The starting design is a nanobody (VHH) modelled against the loops and helices of an ester cyclase from Natrialbaceae. Every structure and outcome here is a computed prediction, untested by experiment.

Target: MITTPEENKEIVRKFPEEVISEQNIDLIDEIATEDVIDHHDTFGKTQGREALKETTEYLYEAFSGPSATVKDVVAESNRVAIRWSSRGIHEGEFMGFEPTGKAYVIEVTMFARMKDGKIAERWVLSDTLGMLQQFGVIEQPNS

Starting nanobody: DVQLQASGGGSVQAGGSLRLSCVASQNASKLYFMGWYRQVPGSQRERVALIFQDITIYAGSVEGRFTISRDNAKNSIYLQMNNLKPEDSAVYYCRAGNSQDYWGQGTQVTVSS

Predicted starting complex, target first:
Amino acid sequence: MITTPEENKEIVRKFPEEVISEQNIDLIDEIATEDVIDHHDTFGKTQGREALKETTEYLYEAFSGPSATVKDVVAESNRVAIRWSSRGIHEGEFMGFEPTGKAYVIEVTMFARMKDGKIAERWVLSDTLGMLQQFGVIEQPNS
Amino acid sequence: DVQLQASGGGSVQAGGSLRLSCVASQNASKLYFMGWYRQVPGSQRERVALIFQDITIYAGSVEGRFTISRDNAKNSIYLQMNNLKPEDSAVYYCRAGNSQDYWGQGTQVTVSS
């Protein structure tokens, strides 16, 4: 099944808007291939829908009140690039840091390769260091 | 289930060096982070160093002196401790996590003046 760039944009938007903002974990079955490859700055490379659900659920446990607002989406051929603003509260353990109760606002980018109307591979930069700096658990390096 | 084995502690004079090792019993690539903590009797454990992906994070008191590194082929992390000070004396613990949290048994580091 070949989907248009416009259809691919709508499919990819569902990740920030529904999987993240509405915590709709089951939607991953609809928008990602069974063998989806995820390259994530937090978690590294994982493979499979179940691994993607596990890392996503880890984020649900770490942060409360998640809200993602799509800023830009562009697509060409079977590639989609999307940028969104993501916010929430650090109320669970995250990457070895106990909850701080502090809010975050970050910019997230995802580049996706589509296959058969689903995300087959994605590259995500979620600004994990920026989040940790906003929580006050690390300092920004001097430059 | 993951088990962590820490080793490499010992006694050294101030200014000396030690290298700690931590071996995970299972595939370390499924762990989101690994790190080193230390505890002086009567105090809470404090984070010394963390590693996730290619990112390393250090407590301010050890930055520039300690280096964490990882060898995924051996399911291991290391802590190279240089220019040791008496205040670095503690029991050192390795930690790892994914959706679950794992701690190794401690290894004692003693730095004499």

Numbering runs sequentially along each chain, not by an antibody scheme, and residues are the binder's unless marked as the target's. In CDR1, Tyr32 rests against target Phe43, Thr55, Tyr58 and Met95, and Phe33 against target Met95 and Gly96. In CDR2, Phe52 meets target Met95, Thr128 and Leu132, while Leu50 and Ile57 cover target Phe97. In CDR3, Arg95 forms a salt bridge with target Glu93. Each mutant is made from, and compared with, the best design so far, called the template.

What does Tyr32→Trp do? It is predicted to improve binding, and the mutant becomes the template. Trp32 touches the same target residues as the tyrosine, so its larger ring probably fills the site better. Elsewhere, Ser99 gains a hydrogen bond to target Glu54, Gln53 moves its hydrogen bond from the backbone of target Gly44 to that of Asp41, and Arg95 loses one to target Gly96.

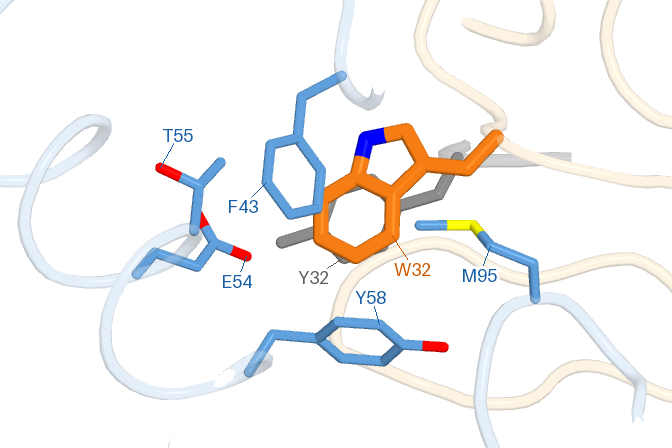
Tyr32→Trp near target Phe43, Tyr58 and Met95, with the old side chain gray, the new one orange and target residues blue. Throughout, dashed lines are the polar contacts of just the one model drawn; some don't hold up in repeat predictions, and the text doesn't count them.

How does Arg95→Ser fare? It ranks far worse, and the mutant cannot be placed reliably on the target. Serine is short and neutral, so losing the salt bridge to target Glu93 is the likely cause.

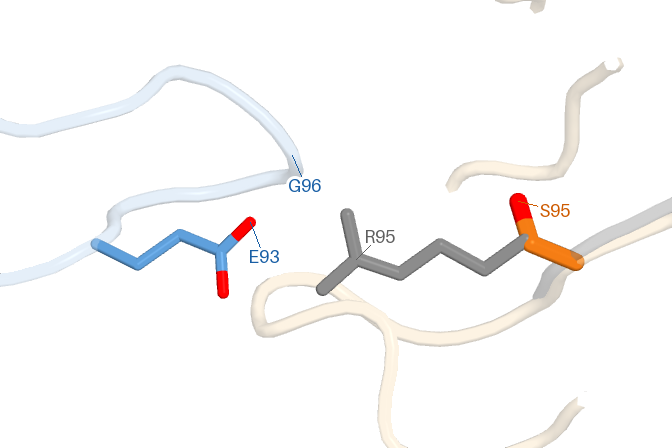
Arg95→Ser, overlaid on the template's pose, near target Glu93 and Gly96.

What follows from Ile57→Val/Arg95→Tyr? The mutant ranks much lower and has no dependable binding mode. Valine shortens a side chain touching target Phe97 and Ile138, while tyrosine removes the charge facing target Glu93. The previous mutant casts suspicion on the lost arginine, but this pair does not separate the edits.

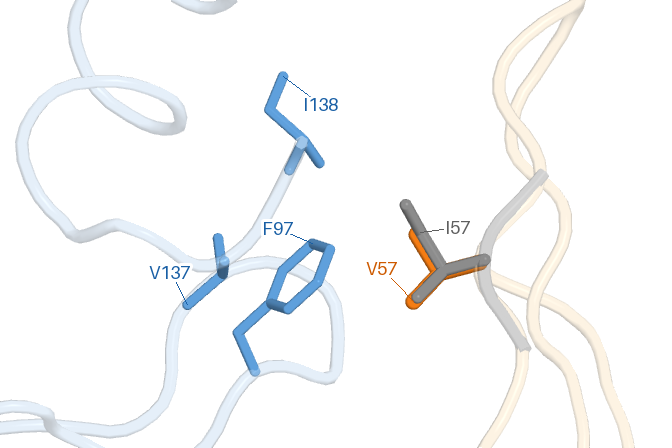
Ile57→Val, overlaid on the template's pose, near target Phe97 and Ile138.

What is the effect of Ala28→Ile/Phe52→Ile? It is expected to reduce affinity sharply, and no convincing complex emerges. Ala28 has no stable contact in the template, whereas Phe52 lies against target Met95, Thr128 and Leu132. Branched isoleucine may be a poor substitute for that flat ring, though either edit could contribute.

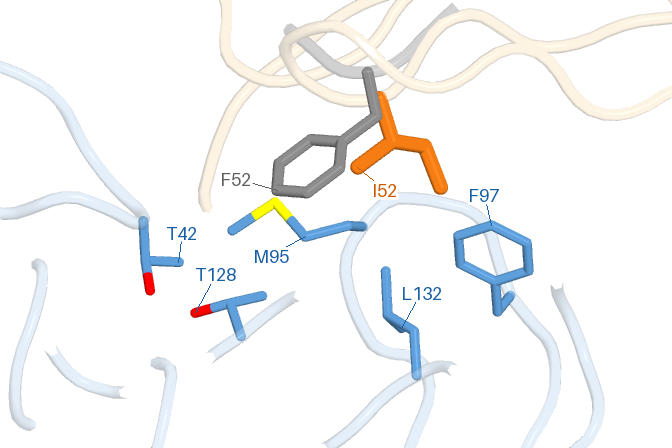
Phe52→Ile, overlaid on the template's pose, near target Met95, Thr128 and Leu132.

How does Phe33→Trp/Phe52→Tyr compare? It ranks higher, and both edits enter the template. Trp33 stays on target Met95 and Gly96, offering a broader ring. Tyr52 keeps the phenylalanine's packing and adds a hydrogen bond to the backbone of target Thr42, which Gln53 now also bonds. The wider ring, the new hydroxyl or both could explain the gain.

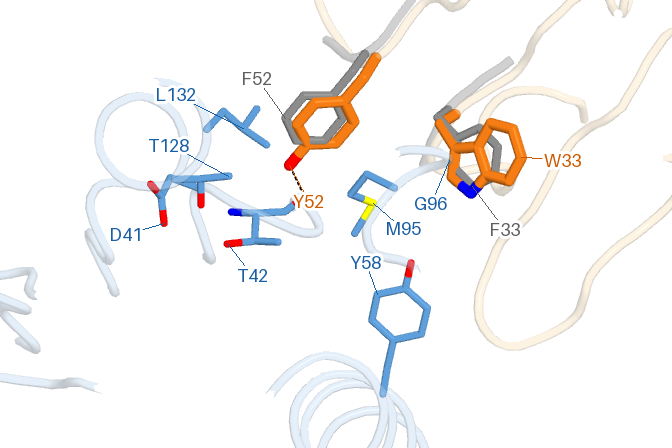
Phe33→Trp/Phe52→Tyr near target Thr42, Met95, Gly96 and Leu132.

What happens with Trp33→Gly/Tyr52→Gln? Binding is predicted to weaken greatly, and the binder's placement becomes uncertain. Both rings beside target Met95 are gone. Glycine has no side chain, and glutamine, although able to hydrogen-bond, presumably cannot replace an aromatic face.

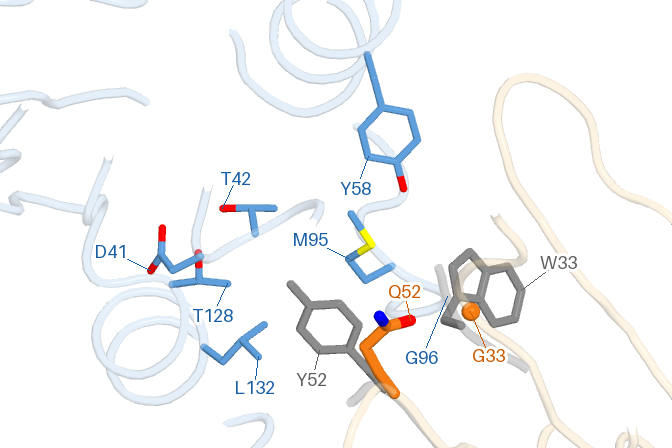
Trp33→Gly/Tyr52→Gln, overlaid on the template's pose, near target Thr42, Met95 and Gly96.

And Trp33→Arg? This mutant ranks far lower, with no trustworthy pose. Arginine is large but flexible and charged, which suggests that target Met95 and Gly96 call for a flat, hydrophobic partner and that bulk is not enough.

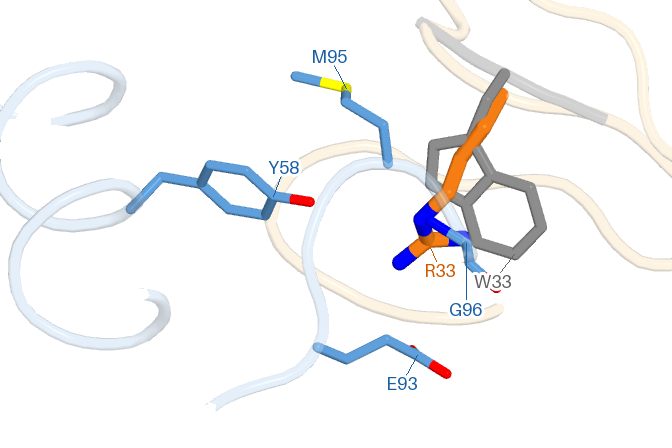
Trp33→Arg, overlaid on the template's pose, near target Glu93, Met95 and Gly96.

What comes of Trp32→Met? It is predicted to impair binding severely. Met32 keeps target Phe43 but leaves target Thr55, Tyr58 and Met95 for Thr42 and Gly44, and Gln53 loses its bond to target Asp41. A slender hydrophobic chain apparently cannot span the site as the indole ring does.

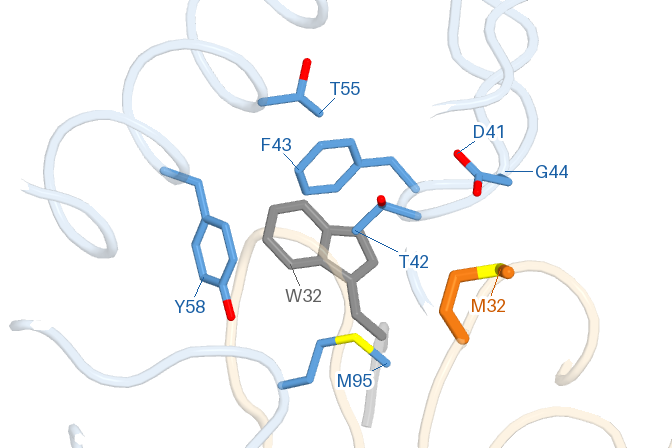
Trp32→Met near target Phe43, Thr55, Tyr58 and Met95.

Where does Ile55→Ser/Ser99→Asn stand? It ranks far worse. Ile55 touches target Ile138 in the template, but Ser55 finds no lasting partner. Asn99 keeps the hydrogen bond to target Glu54 without the serine's packing, and Tyr52 loses its bond to target Thr42. The lost hydrophobic contact may matter, but neither edit is isolated.

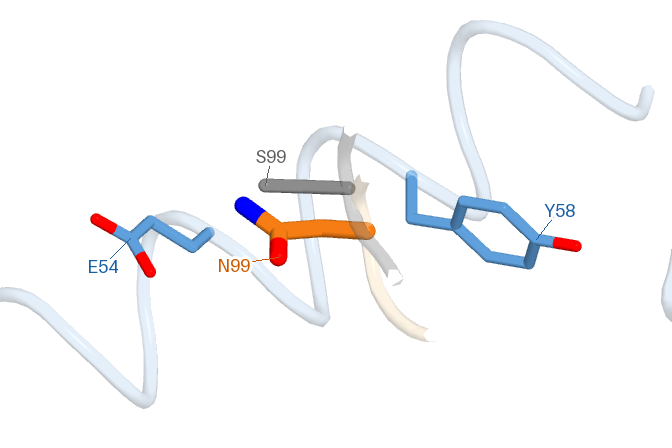
Ser99→Asn near target Glu54 and Tyr58.

What does Ser99→Pro bring? Affinity is expected to fall steeply. Proline reaches target Phe43, Thr55 and Tyr58 as well as Glu54, but cannot donate the serine's hydrogen bond to that glutamate. Trp32 also loses target Thr55, and Tyr52 its bond to target Thr42. The added packing seems not to repay these losses.

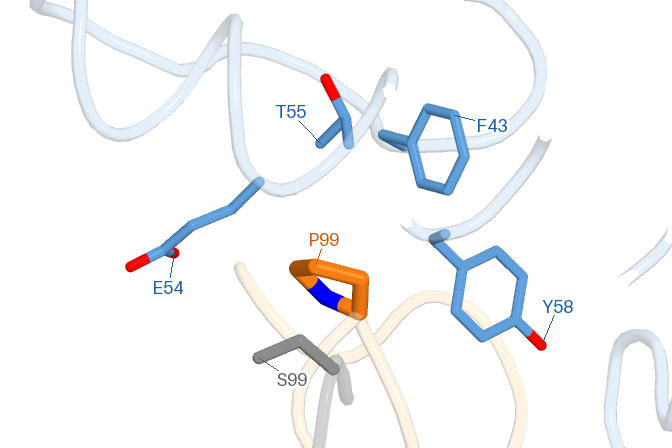
Ser99→Pro near target Phe43, Glu54, Thr55 and Tyr58.

How does Ile57→Val do on its own? It is expected to enhance affinity and is carried into the template. Valine keeps target Phe97 and gives up target Ile138, while Arg47 loses a hydrogen bond to target Gly96. These contacts do not explain the gain. The result does point to Arg95→Tyr as the harmful edit in the earlier pair.

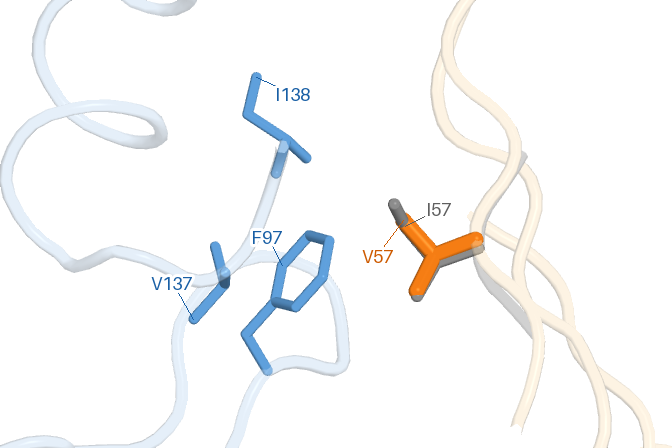
Ile57→Val near target Phe97, Val137 and Ile138.

What about Trp32→Tyr/Tyr52→Phe? Restoring these starting residues ranks far lower. Tyr32 now lies along target Asp41 to Gly44, bonding to the Asp41 backbone but leaving target Thr55, Tyr58 and Met95. Phe52 lacks the hydroxyl that bonds target Thr42, and trades target Leu132 for Leu129. Either change may contribute, so an aromatic ring at each position does not appear sufficient.

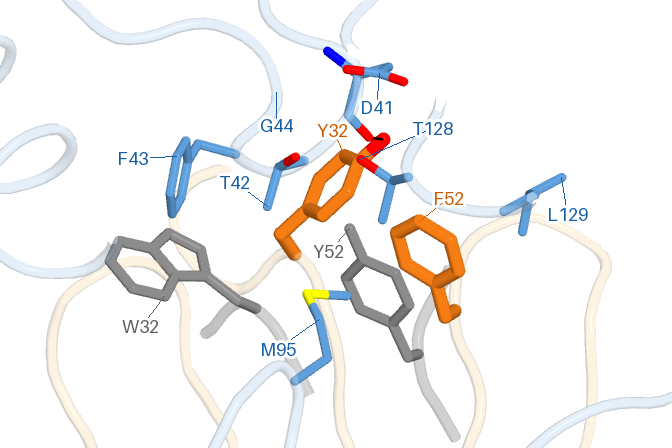
Trp32→Tyr/Tyr52→Phe near target Asp41, Thr42, Phe43 and Met95.

What results from Trp33→Gln? It is predicted to weaken binding greatly, leaving no well-defined complex. Like arginine, glutamine puts a flexible polar chain where a ring covers target Met95 and Gly96, which supports a need for aromatic packing here.

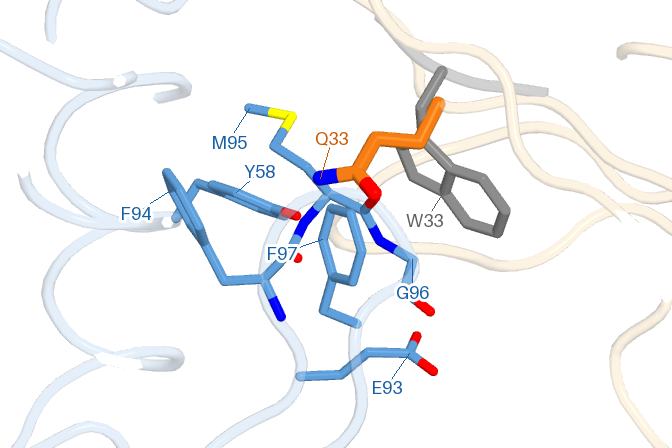
Trp33→Gln, overlaid on the template's pose, near target Met95, Gly96 and Phe97.

How does Trp32→Glu/Leu50→Phe turn out? It ranks much worse. Glu32 shifts to target Thr42, Phe43 and Gly44, as methionine does, and its charge probably suits the largely hydrophobic site poorly. Phe50 keeps target Phe97 but loses target Gly96, so it may share the blame.

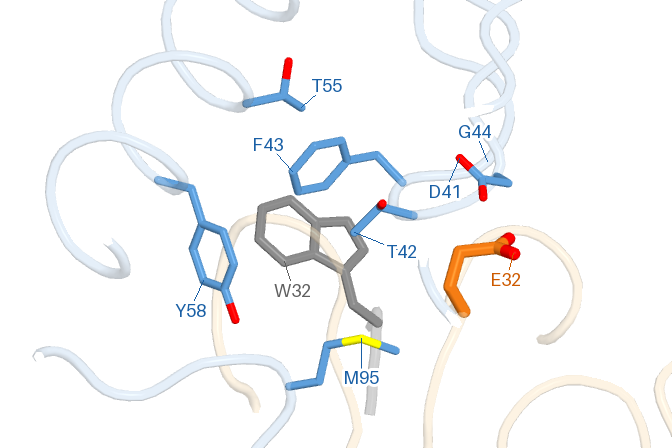
Trp32→Glu near target Phe43, Thr55, Tyr58 and Met95.

What does Leu31→Phe/Ser99→Pro change? It is predicted to impair binding heavily. Neither residue at position 31 holds a target contact. Pro99 only grazes target Glu54 and Tyr58, and the hydrogen bonds from Ser99 to target Glu54 and Tyr52 to target Thr42 vanish. Proline is the likelier cause, given its effect alone.

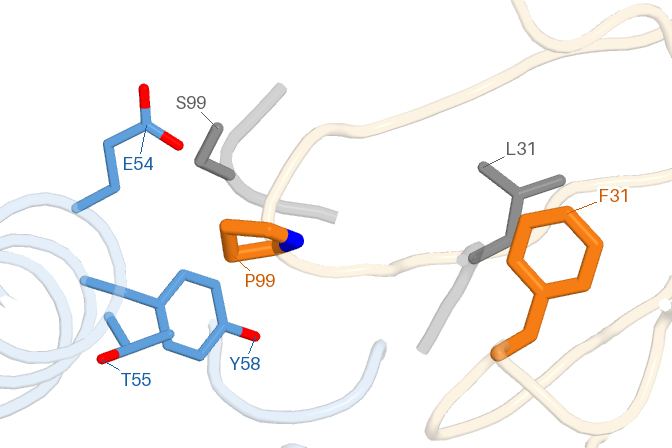
Leu31→Phe/Ser99→Pro near target Glu54, Thr55 and Tyr58.

Where does Leu50→Val land? It ranks lower. Valine still meets target Phe97 but no longer target Gly96, and Ile55 loses target Ile138. Tyr37 gains a hydrogen bond to the backbone of target Gly96, which apparently does not make up for the shorter reach.

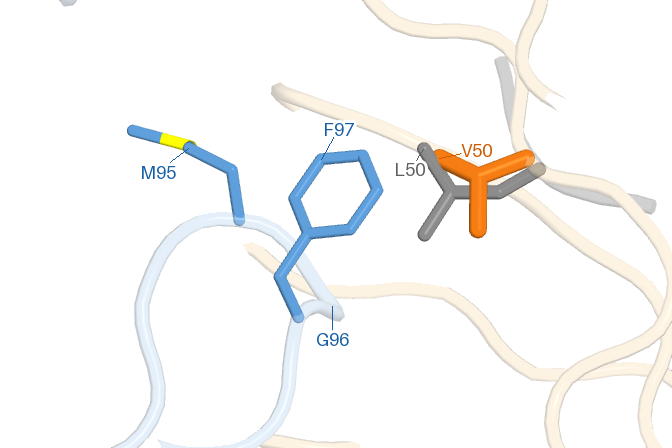
Leu50→Val near target Met95, Gly96 and Phe97.

What is the outcome of Asp101→Gln? It ranks about the same, and the template keeps Asp101. Glutamine replaces a negative charge near target Glu93 with a hydrogen bond and packing, but Arg95 loses its salt bridge to that glutamate. The effects plausibly cancel.

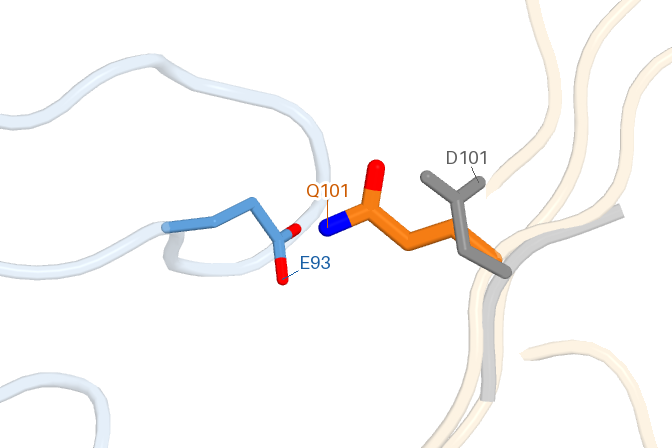
Asp101→Gln near target Glu93.

How does Leu50→Arg perform? It is expected to reduce affinity greatly, and the mutant has no reliable placement. Leucine lies against target Gly96 and Phe97, where a long, charged side chain is probably hard to accommodate.

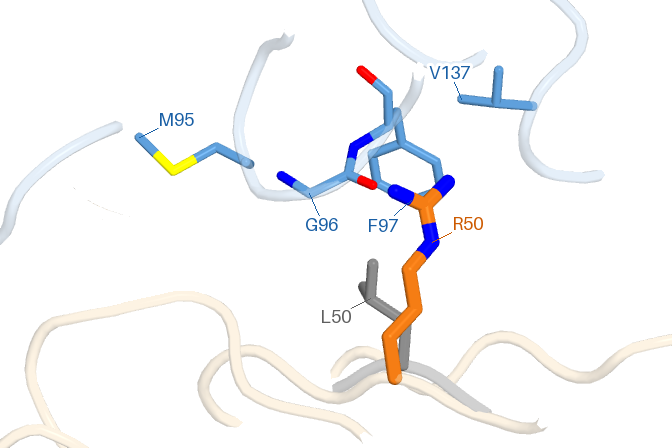
Leu50→Arg, overlaid on the template's pose, near target Gly96 and Phe97.

The best design overall carries Tyr32→Trp/Phe33→Trp/Phe52→Tyr/Ile57→Val and ranks far better than the start.

Its sequence: DVQLQASGGGSVQAGGSLRLSCVASQNASKLWWMGWYRQVPGSQRERVALIYQDITVYAGSVEGRFTISRDNAKNSIYLQMNNLKPEDSAVYYCRAGNSQDYWGQGTQVTVSS

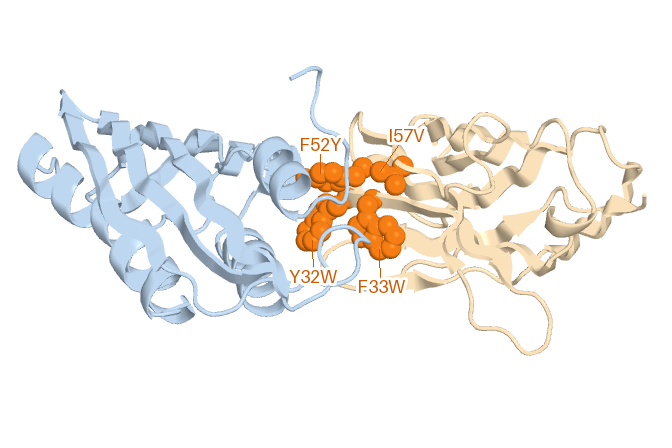
The whole final complex, with the target pale blue, the binder pale orange and side chains that differ from the start as orange spheres.

Against this target, the predictions favor aromatic side chains gathered around target Met95: tryptophan at 32 to span target Phe43, Thr55 and Tyr58, a broad ring at 33 over target Gly96, and tyrosine at 52 to meet target Thr128 and Leu132 while bonding to the target Thr42 backbone. The gains at 33 and 52 are seen only together. Beside this core, they favor aliphatic residues, with leucine at 50 and valine at 57 on target Phe97 and, less certainly, isoleucine at 55 on target Ile138.

The favored polar contacts pair Arg95 with target Glu93 and Ser99 with target Glu54. The best model also has Gln53 bonding to the backbone of target Asp41 and Thr42, and Arg47 in a salt bridge with target Glu98, although neither position is edited. The predictions argue against replacing the core rings with small, flexible or charged residues, shortening or charging position 50, removing Arg95, and putting proline at 99.